# Mutating a nanobody against glutathione S-transferase TAU 25

The target, glutathione S-transferase TAU 25 from Malvaceae: MEVWNHKSPLLPSDPYQRSQALFWGDYLDKKMYSCGKRIWVGKEDQEEAKEELMQILKTMEGELGDKLYFGGDSIGYVDVALVPFTSWFYTYETCGNFSIEADCPKLIAWAKRCKESESVSKALPDPLEIYGYLLQLKKRLGLN

The starting binder, a 112-residue nanobody: EVQLVESGGGLVQAGGSLRLSCVASGINLRLFAMAWYRQPPGNERDWVATIFGLRIRYADSVKGRFTVSRDNAKNTLYLQMNSLEPEDTATYYCWDAVLEIWGQGTLVTVSS

The site is mostly helical. The binder's CDR1 lies against target P125, E129, I130 and Y133, its CDR2 against target D29, Y33 and the stretch from Y77 to F85, and its CDR3 against target K37, W40 and W88.

Every structure and binding effect here is computed, with nothing measured. Mutations are always in the binder, and numbering runs sequentially along each chain, not by an antibody scheme. Each design is built on the running best and compared with it.

## Design 1: L54H and V98S

Binder L54 nestles among target W4, V80, V120 and A123, while V98 rests against target W40 and W88. Can histidine and serine stand in?

Prediction: Computed binding goes down sharply. The complex cannot be placed reliably, so the new contacts are unknown. Losing nonpolar bulk at one or both hydrophobic patches is a plausible cause.

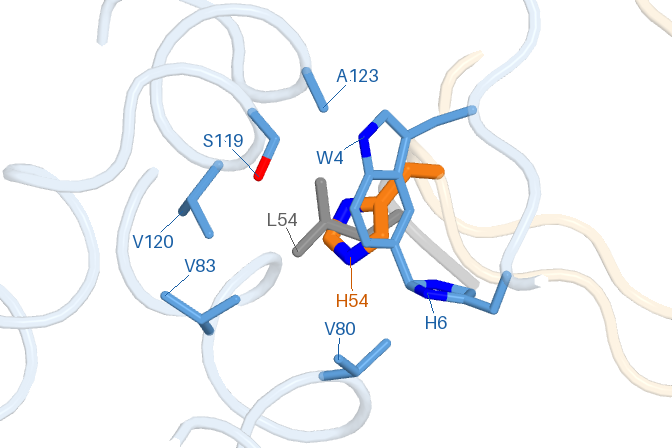
L54H, laid onto the earlier design's pose near target W4, V80, V120 and A123, with the old side chain gray, the new one orange and target residues blue. Dashes in these pictures mark polar contacts in a single prediction; some don't hold up in repeat predictions, and the text doesn't count them.

## Design 2: F52S and L99G

Binder F52 contacts target Y33, P84 and F85. L99 meets target L137 and L141, and its backbone hydrogen-bonds to target K37. What happens when both shrink?

Prediction: The pair is expected to hurt. S52 only grazes target Y33, and G99 only grazes target K37. The lost hydrophobic contact probably matters, though neither mutation is tested alone.

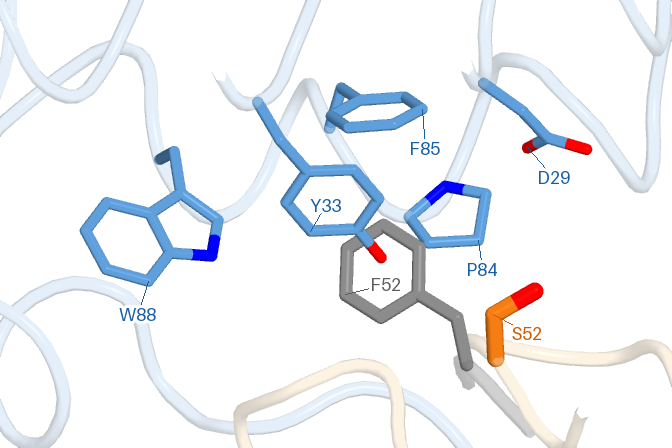
F52S beside target Y33, P84 and F85.

## Design 3: L31F and R55Y

Binder L31 sits among target P125, E129, I130 and Y133. R55 forms a salt bridge with target D29, hydrogen-bonds to Y77 and touches V80 and A81. How do aromatic rings fare here?

Prediction: This design is predicted to bind more tightly and becomes the running best. F31 keeps leucine's neighbors and adds a backbone hydrogen bond to target W88. Y55 gives up the salt bridge but both hydrogen-bonds to and leans against target Y77, while binder R57 gains a salt bridge with target D26. The rings may cover these largely nonpolar surfaces better.

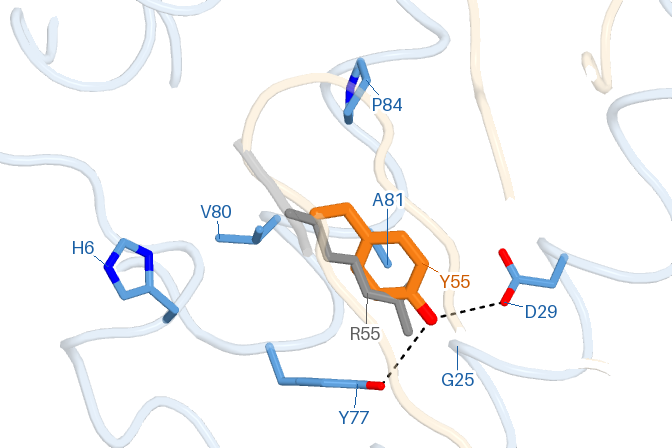
R55Y with target D29, Y77, V80 and A81.

## Design 4: R30H and E100D

Binder R30 makes a salt bridge with target E129, and E100 makes one with target K37. What do shorter side chains do?

Prediction: Computed binding goes down. Both bridges disappear, leaving H30 against target P125 and D100 scarcely reaching K37. Aspartate keeps the charge but may be too short, although the two mutations cannot be separated here.

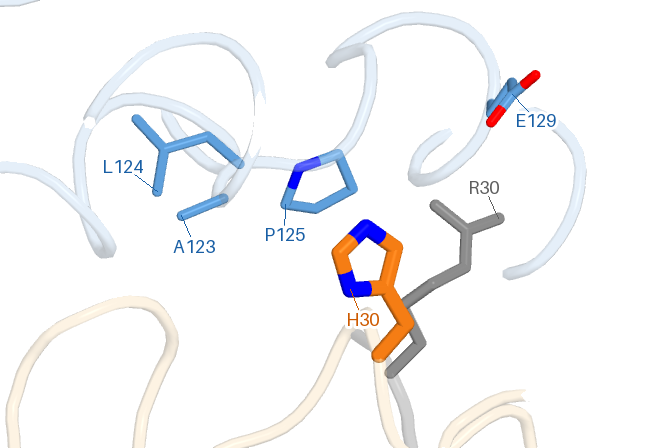
R30H near target P125 and E129.

## Design 5: F32H and A97K

Binder F32 lies against target Y133, and A97 against target Y33. What comes of a polar residue beside each tyrosine?

Prediction: The mutations are expected to help, giving a new running best. Both contacts survive, H32 adds a hydrogen bond to target Y133, and K97 reaches target D29 for a salt bridge. These additions seem to outweigh the loss of binder F31's backbone hydrogen bond.

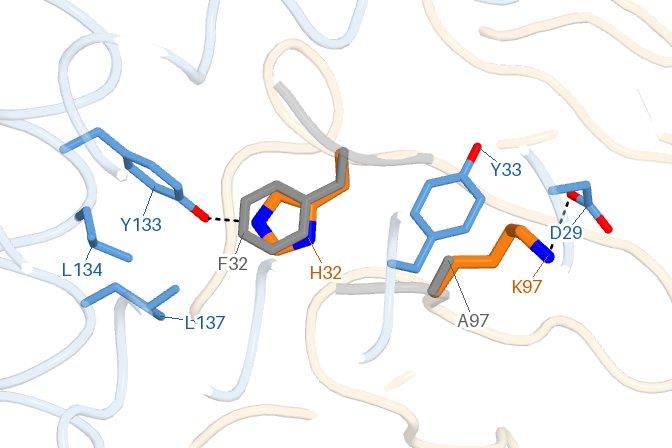
F32H and A97K with target D29, Y33 and Y133.

## Design 6: R30H and I56L

Binder R30 pairs with target E129, and I56 touches target N5. How does histidine at 30 fare alongside leucine at 56?

Prediction: Computed binding holds about level, so the running best stays. H30 again trades the bridge for contact with target P125, and L56 has no consistent partner. That makes E100D the likelier cause of design 4's decline, though the backgrounds differ.

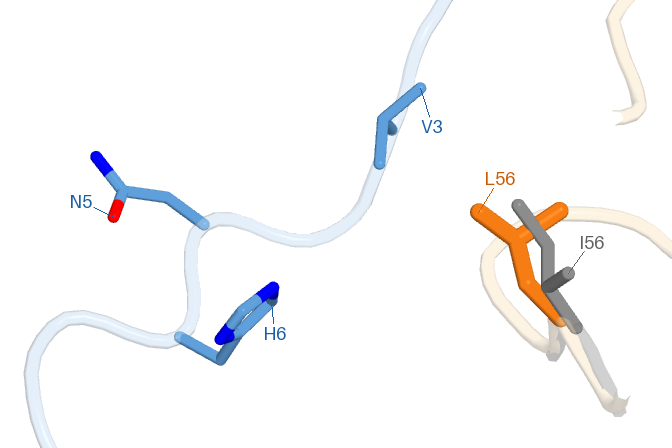
I56L near target V3, N5 and H6.

## Design 7: L54P and I56L

Binder L54 still sits among target W4, V80, V120 and A123, with I56 beside target N5. What does proline do in this loop?

Prediction: No real change is expected, and neither mutation is kept. P54 meets target V80, P84, A123 and L124, while L56 brushes target H6. Proline apparently supplies comparable nonpolar contact.

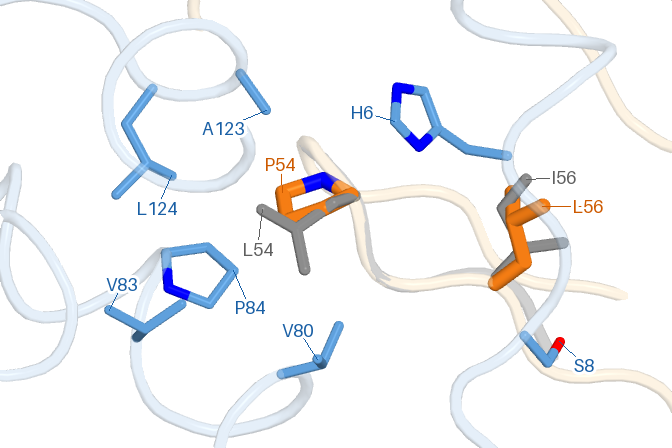
L54P and I56L with target H6, V80, P84, A123 and L124.

## Design 8: N28T, A33G, L54I and V98T

Binder N28 touches target Y133 and hydrogen-bonds to it through the backbone. A33 meets target Y33, L54 occupies the patch around target W4 and V80, and V98 rests on target W88. What do these modest swaps add up to?

Prediction: Computed binding goes up, and all four mutations enter the running best. T28 and T98 preserve the old contacts, G33 mostly loses target Y33, and I54 settles against target W4, V80 and V83. Binder F31 regains its backbone hydrogen bond to target W88. A subtly better fit is possible, but the contacts single out no mutation.

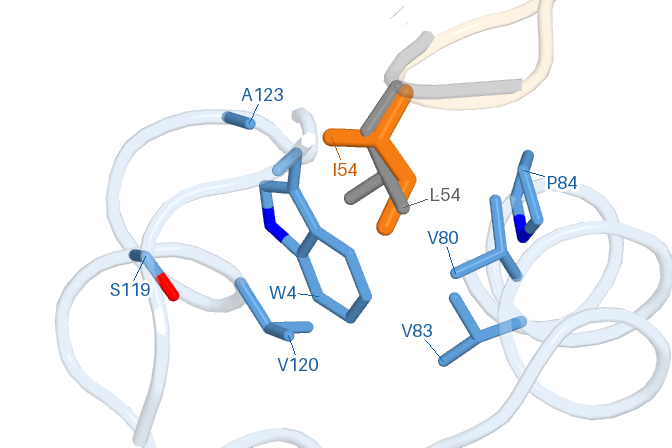
L54I among target W4, V80, V83, V120 and A123.

## Design 9: F31Y and Y58D

Binder F31 lies among target P125, E129, I130 and Y133, while Y58 has no regular partner. Do an added hydroxyl and a negative charge matter?

Prediction: Expected binding is much the same, and the running best stands. Y31 keeps most contacts but loses target E129, and D58 forms a salt bridge with target K7. That peripheral bridge may be too exposed to water to add much.

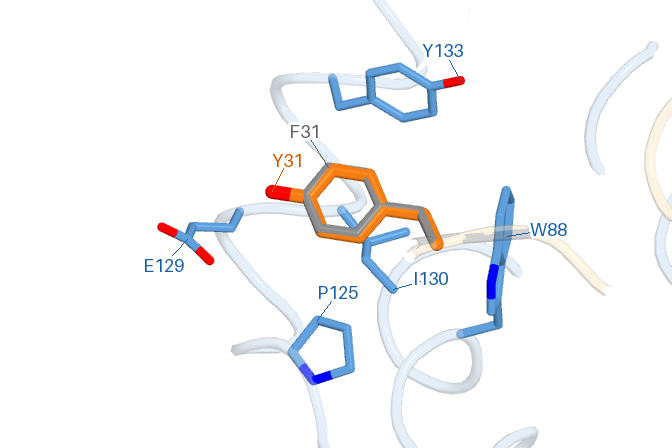
F31Y with target W88, P125, E129, I130 and Y133.

## Design 10: I27G, F31A, T98V and L99F

Binder I27 skims target Y133 and L137, and F31 fills the space between target P125 and Y133. T98 and L99 touch target W88 and W40, respectively. What if bulk moves from CDR1 to CDR3?

Prediction: The design is predicted to bind far more weakly. V98 and F99 contact more of the target, but G27 only grazes target Y133, and A31 retains just I130 and the backbone bond to W88. Binder T28 and H32 lose their hydrogen bonds to target Y133. Hollowing out CDR1 probably unseats that loop.

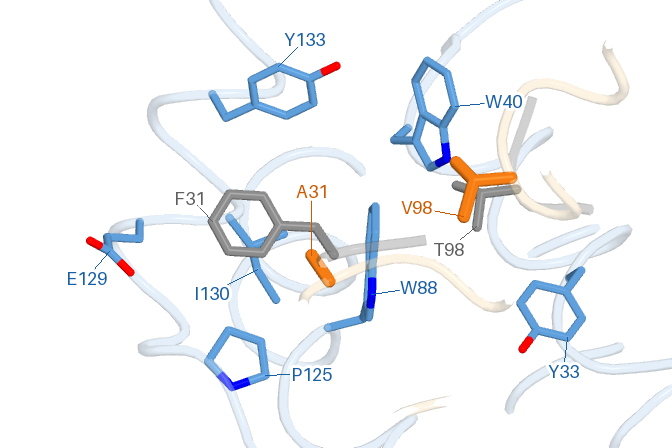
F31A and T98V with target Y33, W40, W88, I130 and Y133.

## Design 11: R30H and I54L

Binder R30 bridges to target E129, and I54 touches target W4, V80 and V83. What follows from pairing histidine at 30 with the original leucine at 54?

Prediction: Computed binding hardly moves, leaving the running best in place. H30 brushes target P125, and L54 meets target W4, V120 and A123. The bridge again looks dispensable, and L54I alone is unlikely to explain design 8's gain.

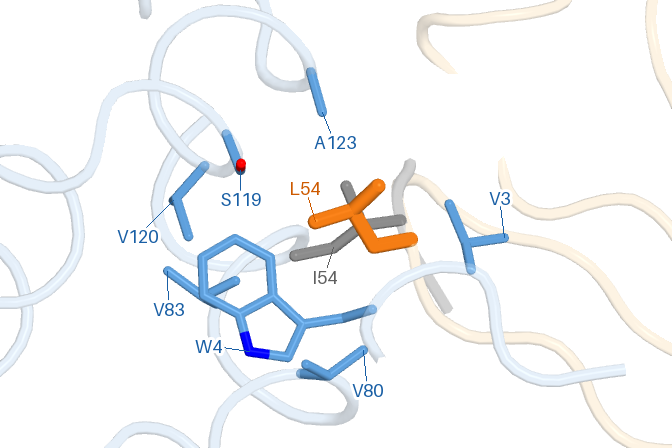
I54L among target W4, V80, V83, V120 and A123.

## Design 12: Y55F and I56M

Binder Y55 hydrogen-bonds to target Y77 and lies against Y77, V80 and A81, while I56 skims target H6. What do phenylalanine and methionine change?

Prediction: The pair is expected neither to help nor to hurt, and is dropped. F55 loses the hydrogen bond but keeps the ring contacts and adds target D29. M56 touches target N5, and binder T50 gains a hydrogen bond to target D29. The hydroxyl at 55 appears replaceable.

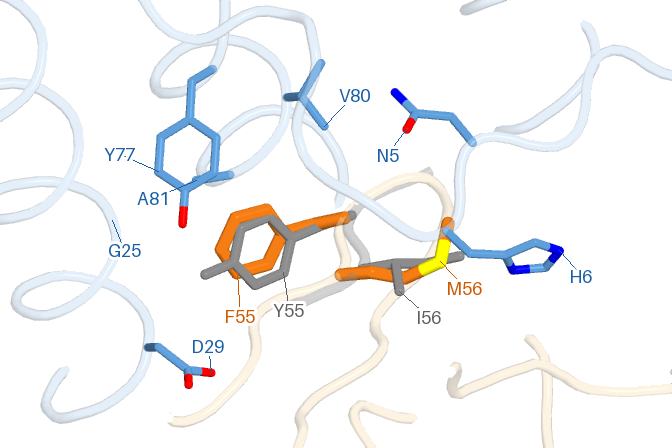
Y55F and I56M with target N5, D29, Y77, V80 and A81.

## Design 13: H32T, G53Y, K97R and E100V

Binder H32 hydrogen-bonds to target Y133, and G53 lightly touches target P84. K97 and E100 form salt bridges with target D29 and K37, respectively. How does the interface respond?

Prediction: Computed binding falls steeply. T32 loses target Y133, R97 lies against target Y33 and F85 without its bridge, and V100 touches target K37 with no charge to offer. Y53 reaches target P84, L124 and P125 and hydrogen-bonds to W88, but binder F31 and F52 lose contacts. Crowding and lost polar pairs could both contribute.

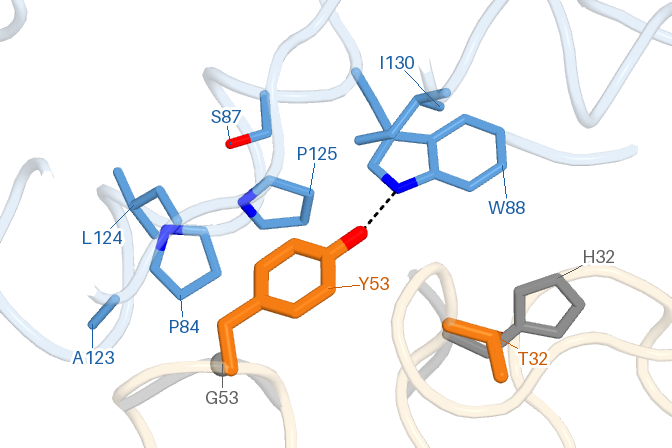
G53Y and H32T with target P84, W88, L124 and P125.

## Design 14: T28F and F31H

Binder T28 touches target Y133 and makes a backbone hydrogen bond to it, while F31 contacts target P125, E129, I130 and Y133. What do different rings bring?

Prediction: Binding is predicted to stay similar, so nothing is carried forward. F28 keeps the backbone bond, which needs no particular side chain, and H31 keeps most of phenylalanine's neighbors. Binder R30 leaves target E129 to hydrogen-bond with the backbone of target K122. Position 31 seems to accept various rings.

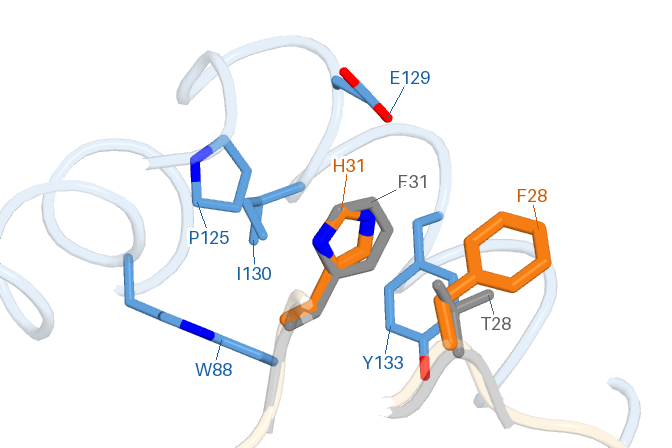
F31H and T28F with target W88, P125, I130 and Y133.

## Design 15: R57K and Y58H

Binder R57 forms a salt bridge with target D26, and Y58 has no lasting contact. Do lysine and histidine make a difference?

Prediction: Computed binding is essentially unchanged, and the running best remains. K57 only brushes target L22 and Y77, and H58 finds no partner. The lost bridge apparently contributes little.

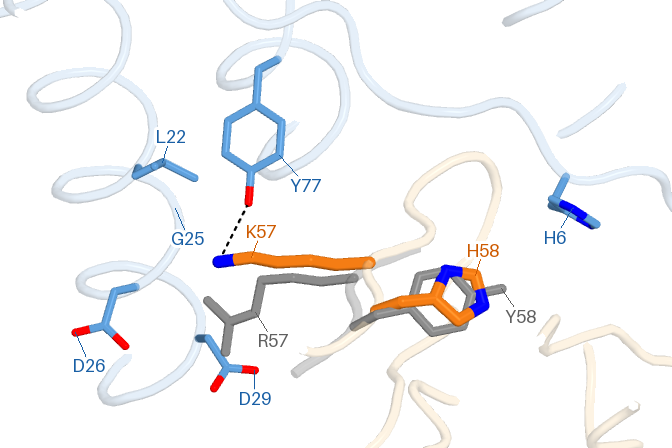
R57K and Y58H near target L22, D26 and Y77.

## The overall best

Design 8 is the overall best, predicted to bind far more tightly than the start and with a confidently modelled interface. It carries N28T, L31F, F32H, A33G, L54I, R55Y, A97K and V98T.

Its sequence: EVQLVESGGGLVQAGGSLRLSCVASGITLRFHGMAWYRQPPGNERDWVATIFGIYIRYADSVKGRFTVSRDNAKNTLYLQMNSLEPEDTATYYCWDKTLEIWGQGTLVTVSS

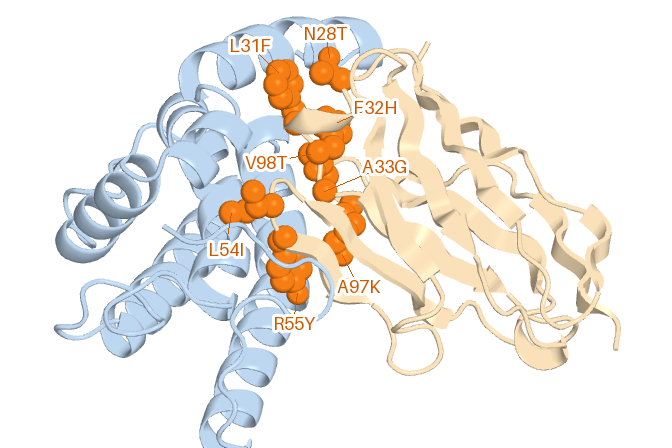
The final complex, with the target pale blue, the binder pale orange and side chains that differ from the start as orange spheres.

## What this target wants

Mutations were always tested in groups, so preferences at single positions are inferences. In CDR1, the predictions favor a ring at binder 31 against target P125, I130 and Y133, with histidine at 32 hydrogen-bonding to Y133. In CDR2, they favor phenylalanine at 52 against target Y33, P84 and F85, a nonpolar residue at 54, and an aromatic at 55 beside target Y77. In CDR3, they favor lysine at 97 for target D29, threonine or valine at 98 against target W88, leucine at 99, and glutamate at 100 to reach target K37.

Binder positions 28, 30 and 56 to 58 look tolerant. The predictions argue against very small side chains at 31, 52, 98 and 99, against giving up the salt bridges at 97 and 100, and, tentatively, against histidine at 54 or a bulky residue at 53.